The target was a bacterial four helix bundle protein, possibly one domain of a longer chain, with the sequence: MAIISFRDLRVWQMAMDLMEDVYRLTRSFPRQEIYGLTSQMRRAAVSIPSNIAEGHTREHRKEFLFHISTAQASLAELQTHLEIALRLNYCSFDKTNPILDRSVSLSKQLYALRNALVRRGTAH

The starting design was a 74-residue minibinder: MSYDGQDPEEIQRRKDALQARTEAVLDRMPEDDEDRDQLEIFLAALRAGNFDPTSEAYFEAAYDRLERIEERLA

Folding the sequences together gives this model.
């Protein structure tokens, strides 16, 4: 079994926090977006921590790499949705910019984890 | 970066020690050892700083698991 839970991974914790931010932000979106942008943003936000958890639980390095890549793609999609929402005036810059900043931090951490997963064992 | 007033140098030393011990175990493992992938995943998270370095439970669980693997490899 794994040494640690996926819950111990900082990227999972950050992705869960980001998901909460997205749900809170999208509560104020126009009602006609319930099955449009709101639904798509929430799906992308849920997909990020879901893939991190699934990949970690499988306990195979190459499968974890694949799921991390999928989480990165979902994060890029969510970042695009946030910018769309800003351009459509569905949310204010002051409320959205901190969420975008957290998404950038998560992107950097996912990239760092992915790069570390590509490295095998030790080199001395 | 400081974590709730804890000494950053001590935090770094704890991370480095755990990482070095994990690397040492991997050096002793056969390529086809069934624990190898999980240990490589754990090492990747350590190298990326992807954990709470102030969590005593995290370090205790990690060292307990490493000791069991070391005993099996002995």
């Amino acid at each position: 079994m794994a040494i640690i839970s996926f819950r111990d991974l900082r990227v999972w914790q950050m992705a869960m926090d980001l998901m909460e931010d997205v749900y809170r932000l999208t509560r104020s979106f126009p009602r006609q977006e319930i099955y449009g942008l709101t639904s798509q943003m929430r799906r992308a936000a849920v997909s990020i921590p879901s893939n991190i958890a699934e990949g970690h639980t499988r306990e195979h390095r190459k499968e974890f790499l694949f799921h991390i890549s999928t989480a990165q793609a979902s994060l890029a999609e969510l970042q695009t949705h946030l910018e769309i929402a800003l351009r459509l005036n569905y949310c204010s810059f002051d409320k959205t910019n901190p969420i975008l900043d957290r998404s950038v931090s998560l992107s950097k951490q996912l990239y760092a984890l992915r790069n570390a997963l590509v490295r095998r064992g030790t080199a001395h | 970066m400081s974590y709730d007033g804890q000494d950053p140098e001590e935090i770094q030393r704890r991370k480095d020690a755990l990482q070095a011990r994990t690397e040492a175990v991997l050096d002793r493992m056969p390529e086809d050892d069934e624990d190898r992938d999980q240990l490589e995943i754990f090492l990747a998270a350590l190298r990326a700083g992807n954990f709470d370095p102030t969590s005593e439970a995290y370090f205790e669980a990690a060292y307990d698991r490493l000791e069991r693997i070391e005993e099996r490899l002995a």

The site comprised the target's N-terminal segment (Met1 to Val11), the region from Glu59 to Phe64, and a C-terminal helix with its following loop. The binder's second helix lay across these, placing Ile41 against target Phe64, Phe42 against target Ile3 and Ile4, and Ala44 and Ala48 along the C-terminal helix. The binder's next loop and third helix met the N-terminal segment. All structures and effects on binding came from computational prediction, and none was measured.

The first variant combined Glu31→Ile with Phe51→Arg and was predicted to impair binding severely. Position 31 lost its salt bridge to target Arg120, as did binder Glu40. Where Phe51 had grazed target Asp8 and Arg10, arginine lay against Ile4 and Leu9 and hydrogen-bonded to His56. A charge beside these hydrophobic residues may have been costly, although the edits were not separated.

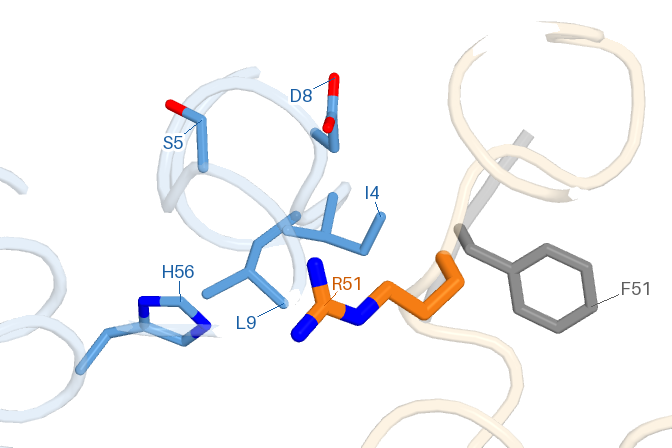
Phe51→Arg near target Ile4, Leu9 and His56, with the old side chain in gray, the new one in orange and target residues in blue. Dashes in these pictures mark polar contacts in a single prediction; a bond that most other predictions lack is treated as absent in the text.

Asp52→Val with Ala61→Gln outperformed the starting design in silico, and both edits were carried forward. Asp52 had only brushed the target, whereas Val52 rested on target Arg10 and used its backbone to hydrogen-bond with Gln13 and the Asp8 backbone. Binder Gln61 made marginal contact with target Ile3. Removing a carboxylate near target Asp8 may have let the loop settle, but neither edit could be credited alone.

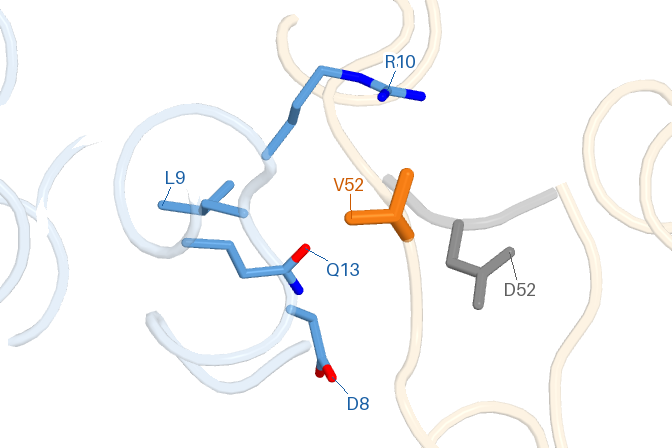
Asp52→Val beside target Asp8, Arg10 and Gln13.

Gln38→Asn, in the second helix, was predicted to improve binding and was retained. Glutamine had skimmed target Met1, Ala2, Ile3 and Glu59. The shorter amide sat against Met1, Ala2 and Glu59 and hydrogen-bonded to Glu59 and the Met1 backbone, suggesting a closer fit in this background.

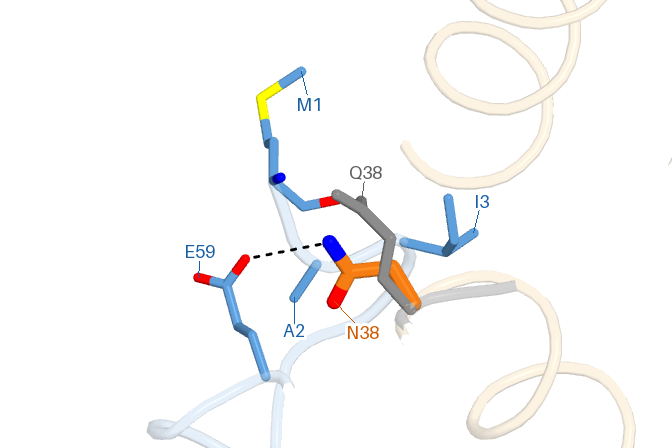
Gln38→Asn among target Met1, Ala2, Ile3 and Glu59.

Glu23→Leu left predicted binding essentially unchanged and was not kept. This first-helix residue traded contact with target Thr122 for Gly121, while binder Arg47 lost its hydrogen bond to the Gly121 backbone. The edge of the site appeared to tolerate the exchange.

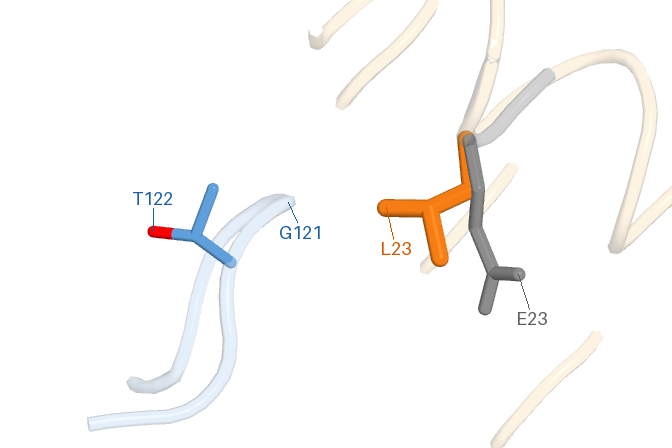
Glu23→Leu beside target Gly121 and Thr122.

The Glu31→Trp variant performed on a par with the best design so far in silico and was set aside. In that design, loop residue Glu31 scarcely reached target Arg120, and tryptophan found no lasting contact, so there was apparently little to lose or gain.

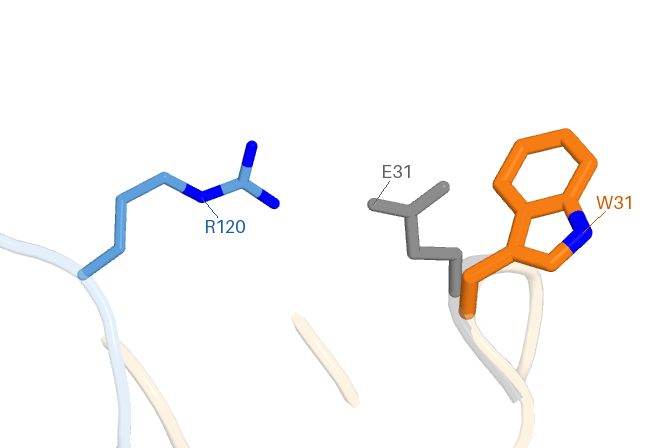
Glu31→Trp with target Arg120.

Combining Asp37→Ser and Asn50→Ile gave a variant expected to be a far weaker binder. Asp37 had lain against target His60 and Arg61, bonding to the latter's backbone, and Asn50 had hydrogen-bonded to target Gln109 and the backbone of Arg10 and Val11. Isoleucine cannot form side-chain hydrogen bonds, and serine has less reach than aspartate. The variant could not be placed reliably on the target, however, so its contacts remained unknown.

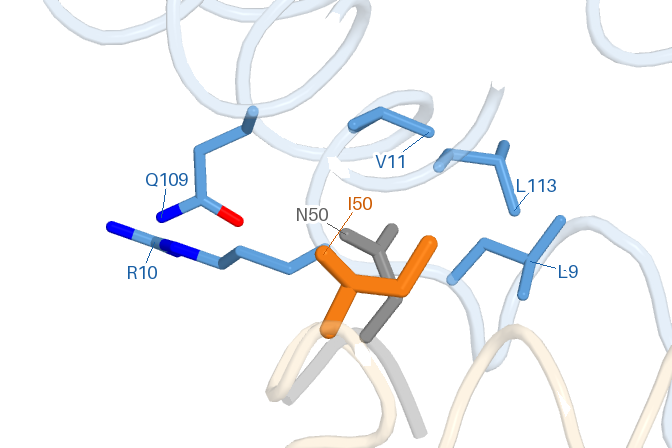
Asn50→Ile with target Arg10, Val11, Gln109 and Leu113.

Asp37→Tyr with Arg47→Glu underperformed by a wide margin in silico. Tyr37 contacted target Glu59, His60 and Arg61. Position 47 exchanged a like-charge approach to target Arg119 and a hydrogen bond to Gly121 for a salt bridge with Arg120. Binder Asn38 lost its hold on target Glu59, but many of the new contacts looked favorable and did not explain so large a decline.

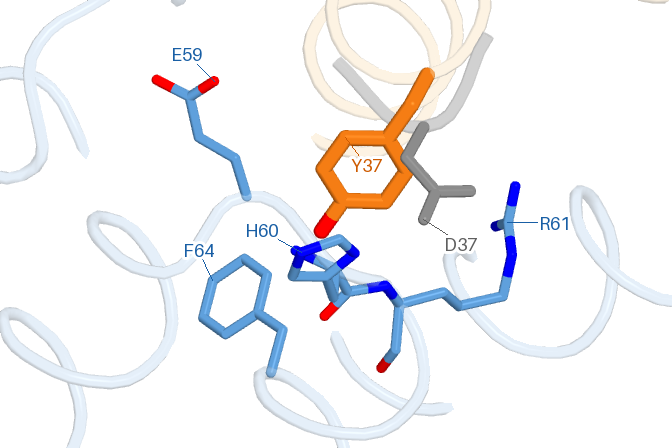
Asp37→Tyr beside target Glu59, His60, Arg61 and Phe64.

Gln61→Lys made no appreciable difference to predicted binding, and glutamine stayed. This third-helix residue had no persistent contact in the best design so far, and lysine only grazed target Ile3.

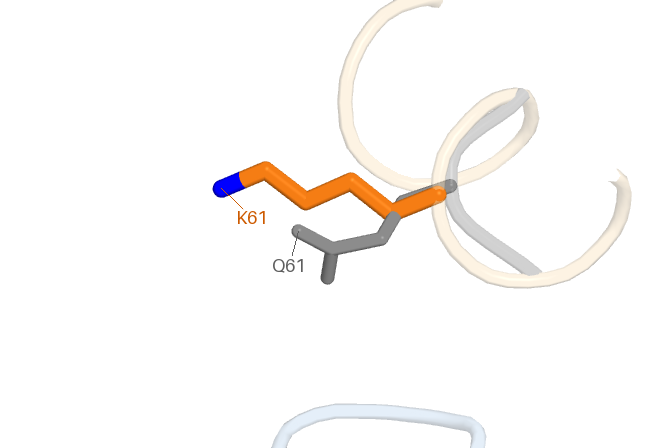
Gln61→Lys, with no target residue close enough to be drawn.

Asn38→Lys was predicted to be neutral and was not adopted. Lysine remained against target Met1 and Glu59 but formed neither of the asparagine's hydrogen bonds. Those bonds therefore seemed dispensable, perhaps because a positive charge near Glu59 compensated.

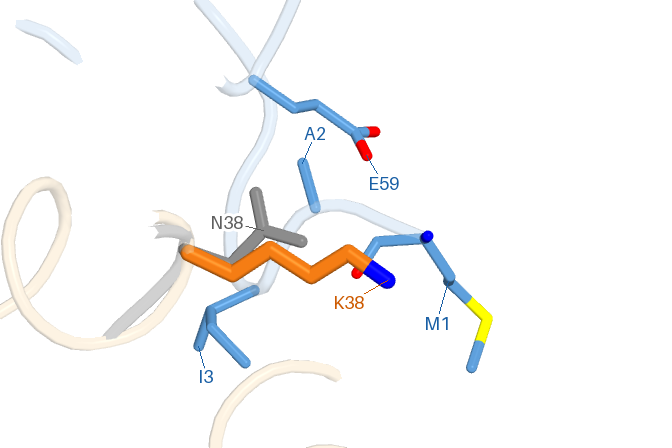
Asn38→Lys among target Met1, Ala2, Ile3 and Glu59.

Together, Asn38→Phe and Ala48→Ile were predicted to impair binding greatly. Phe38 lay against target Ile4 and Glu59 without hydrogen bonds, while Ile48 met the same target residues as alanine, Ala112 and Leu113. Binder Leu39 and Phe42 both lost target Ile3, suggesting that added bulk at either or both positions disturbed the fit of the target's N-terminus.

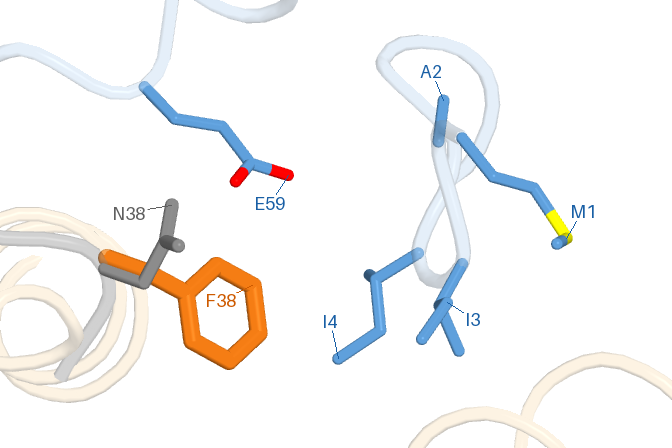
Asn38→Phe near target Met1, Ile3, Ile4 and Glu59.

With Val52→Asn, the design was expected to be a stronger binder, and it became the best design so far. Asparagine preserved the backbone-mediated bonds to target Asp8 and Gln13 and the contact with Arg10. It also packed against Gln13 and made a further hydrogen bond to it, a plausible source of the gain, since valine's side chain has no polar group.

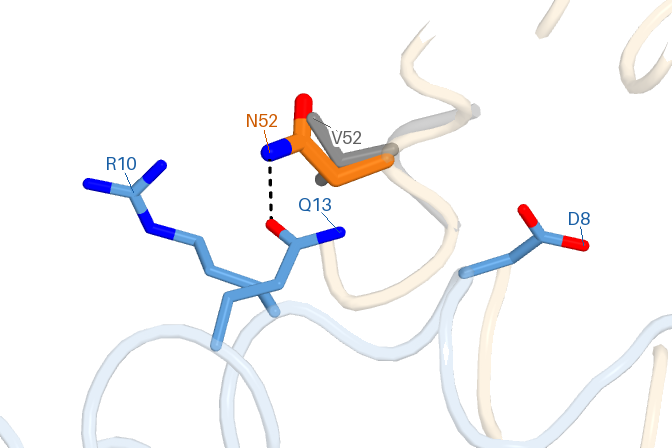
Val52→Asn beside target Asp8, Arg10 and Gln13.

A variant carrying Asp27→Tyr and Tyr58→Lys roughly matched the best design so far in silico, and neither edit was kept. Tyr27 added backbone hydrogen bonds with target Thr122 and His124, and Lys58 lay against target Asp8, which tyrosine had barely reached. Bonds to a presumably flexible tail may have been worth little, or the edits may have offset each other.

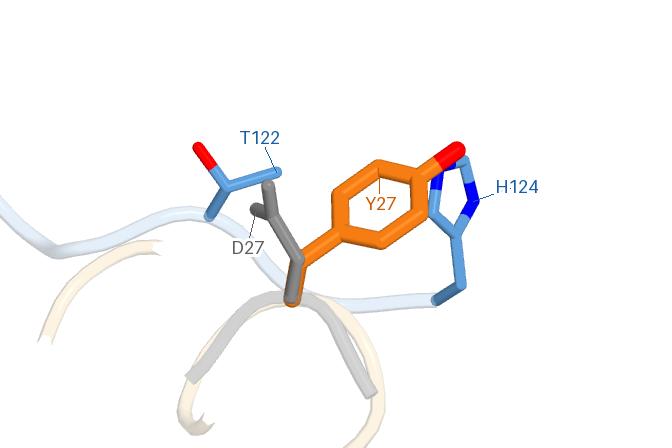
Asp27→Tyr beside target Thr122 and His124.

Arg65→Met, in the third helix, was predicted to impair binding. Methionine still covered target Met1 and Ile3 but lost the hydrogen bond to the Ala2 backbone. Arginine thus appeared to contribute through its polar tip, which hydrophobic contact alone did not replace.

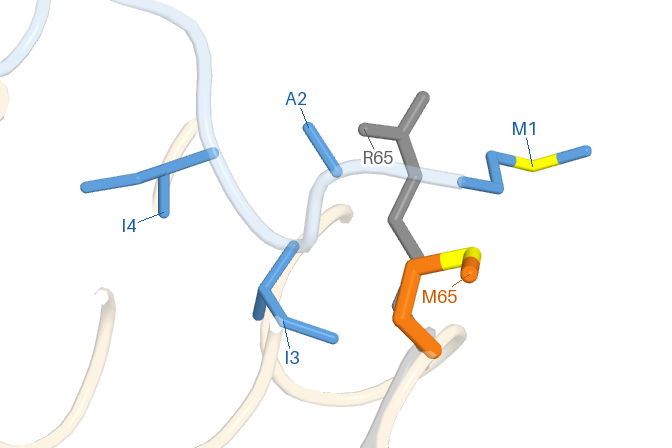
Arg65→Met along target Met1, Ala2, Ile3 and Ile4.

The variant with Leu26→Ser and Phe42→Trp was expected to be a much weaker binder. Position 26 stayed in marginal contact with target Gly121, and Trp42 still met target Ile3 and Ile4. However, binder Asn38 no longer packed against target Met1 and Ala2, nor binder Leu39 against target Ile3. The larger ring may have displaced this segment, or losing leucine may have loosened the binder's own fold.

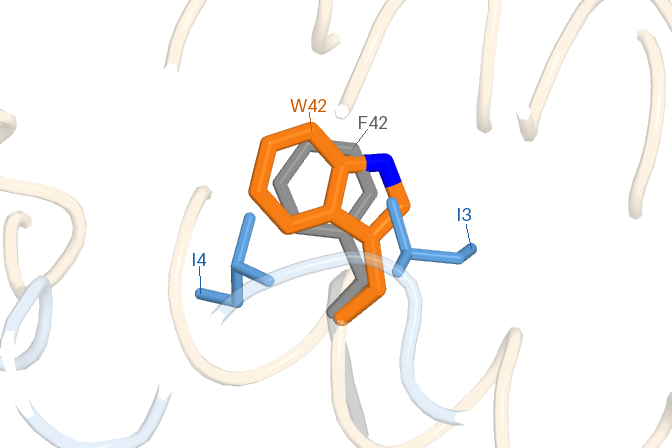
Phe42→Trp beside target Ile3 and Ile4.

Asn38→Lys, tried again with Asn52 now present, left predicted binding about level and was not retained. Of the asparagine's partners, target Met1, Ala2 and Glu59, lysine kept only Met1. This was further evidence that the hydrogen bonds at this position were not essential.

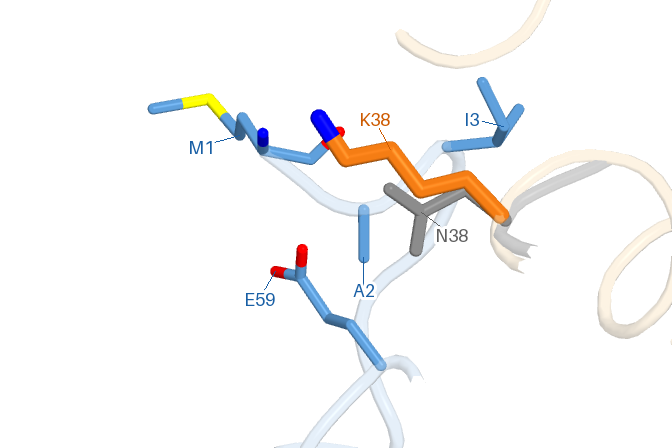
Asn38→Lys with target Met1, Ala2, Ile3 and Glu59.

Phe51→Leu underperformed the best design so far in silico. Phenylalanine by now spanned target Ile4 and Asp8, whereas leucine reached only Ile4, and binder Asn38 lost its packing against target Met1 and Ala2. The broad aromatic ring probably filled this surface better than a branched side chain.

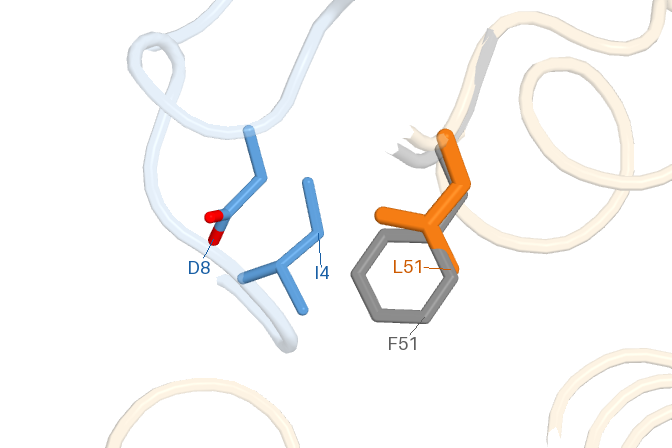
Phe51→Leu beside target Ile4 and Asp8.

Tyr58→Ala was predicted to improve binding and was carried forward. Alanine sat against target Asp8, which tyrosine had only brushed. The backbone of binder Gly49 gained a hydrogen bond to target Arg10, and binder Asn38 shifted from target Ala2 to Ile3. Since lysine had also reached Asp8 in a variant with no net gain, the benefit may have come from a small side chain allowing closer approach.

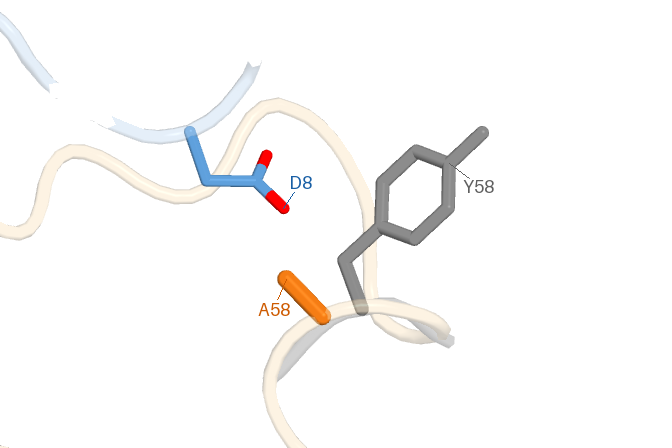
Tyr58→Ala beside target Asp8.

Pairing Asn38→Gln with Asn50→Asp had little predicted effect, and both asparagines stayed. Gln38 kept the hydrogen bonds to target Met1 and Glu59. Asp50, similar in shape to asparagine, kept those to target Val11 and Gln109 and the backbone pairing with Arg10, losing the side-chain bond to the Arg10 backbone. The earlier advantage of Asn38 may have depended on its background, or been masked here by the second edit.

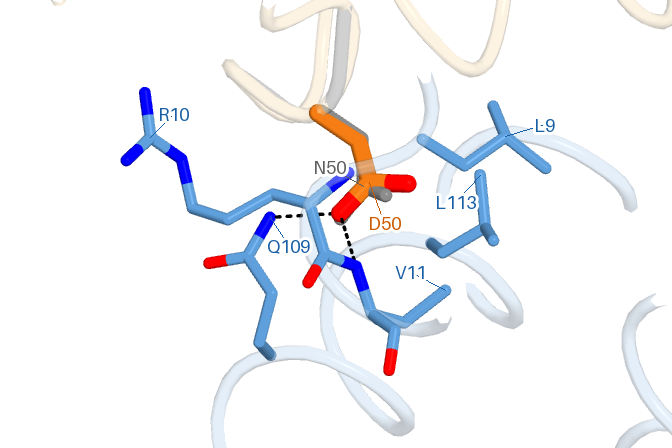
Asn50→Asp among target Arg10, Val11, Gln109 and Leu113.

The best design overall carried Gln38→Asn, Asp52→Asn (by way of valine), Tyr58→Ala and Ala61→Gln. Its interface was predicted with confidence, and it was expected to be a far stronger binder than the starting design.

Its sequence was: MSYDGQDPEEIQRRKDALQARTEAVLDRMPEDDEDRDNLEIFLAALRAGNFNPTSEAAFEQAYDRLERIEERLA

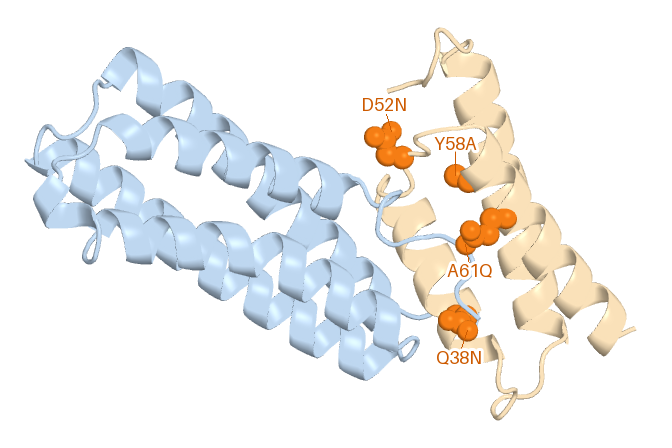
The final complex, with the target in pale blue, the binder in pale orange and side chains that differ from the start as orange spheres.

Overall, the predictions favored a binder helix with a hydrophobic face: Ile41 against target Phe64, Phe42 against target Ile3 and Ile4, and small Ala44 and Ala48 against the target's C-terminal helix. Binder Asp37 and Glu40 bordered this face, engaging the target's Arg61 backbone and Arg120, respectively. None of these positions was edited alone, so their roles were inferred mainly from contacts. In the following loop, the predictions favored a short hydrogen-bonding side chain at position 50, phenylalanine at 51, and asparagine at 52 to meet target Gln13. In the third helix, they favored alanine at 58 and arginine at 65. Binder position 38 accepted several polar residues, and the single edits at 23, 31 and 61 mattered little.

The predictions argued directly against replacing the ring at binder position 51 with leucine or removing the polar tip at 65. Less certainly, because the edits came in pairs, they argued against a positive charge at 51, a hydrophobic residue at 50, replacing Asp37, and adding hydrophobic bulk at 38, 42 or 48.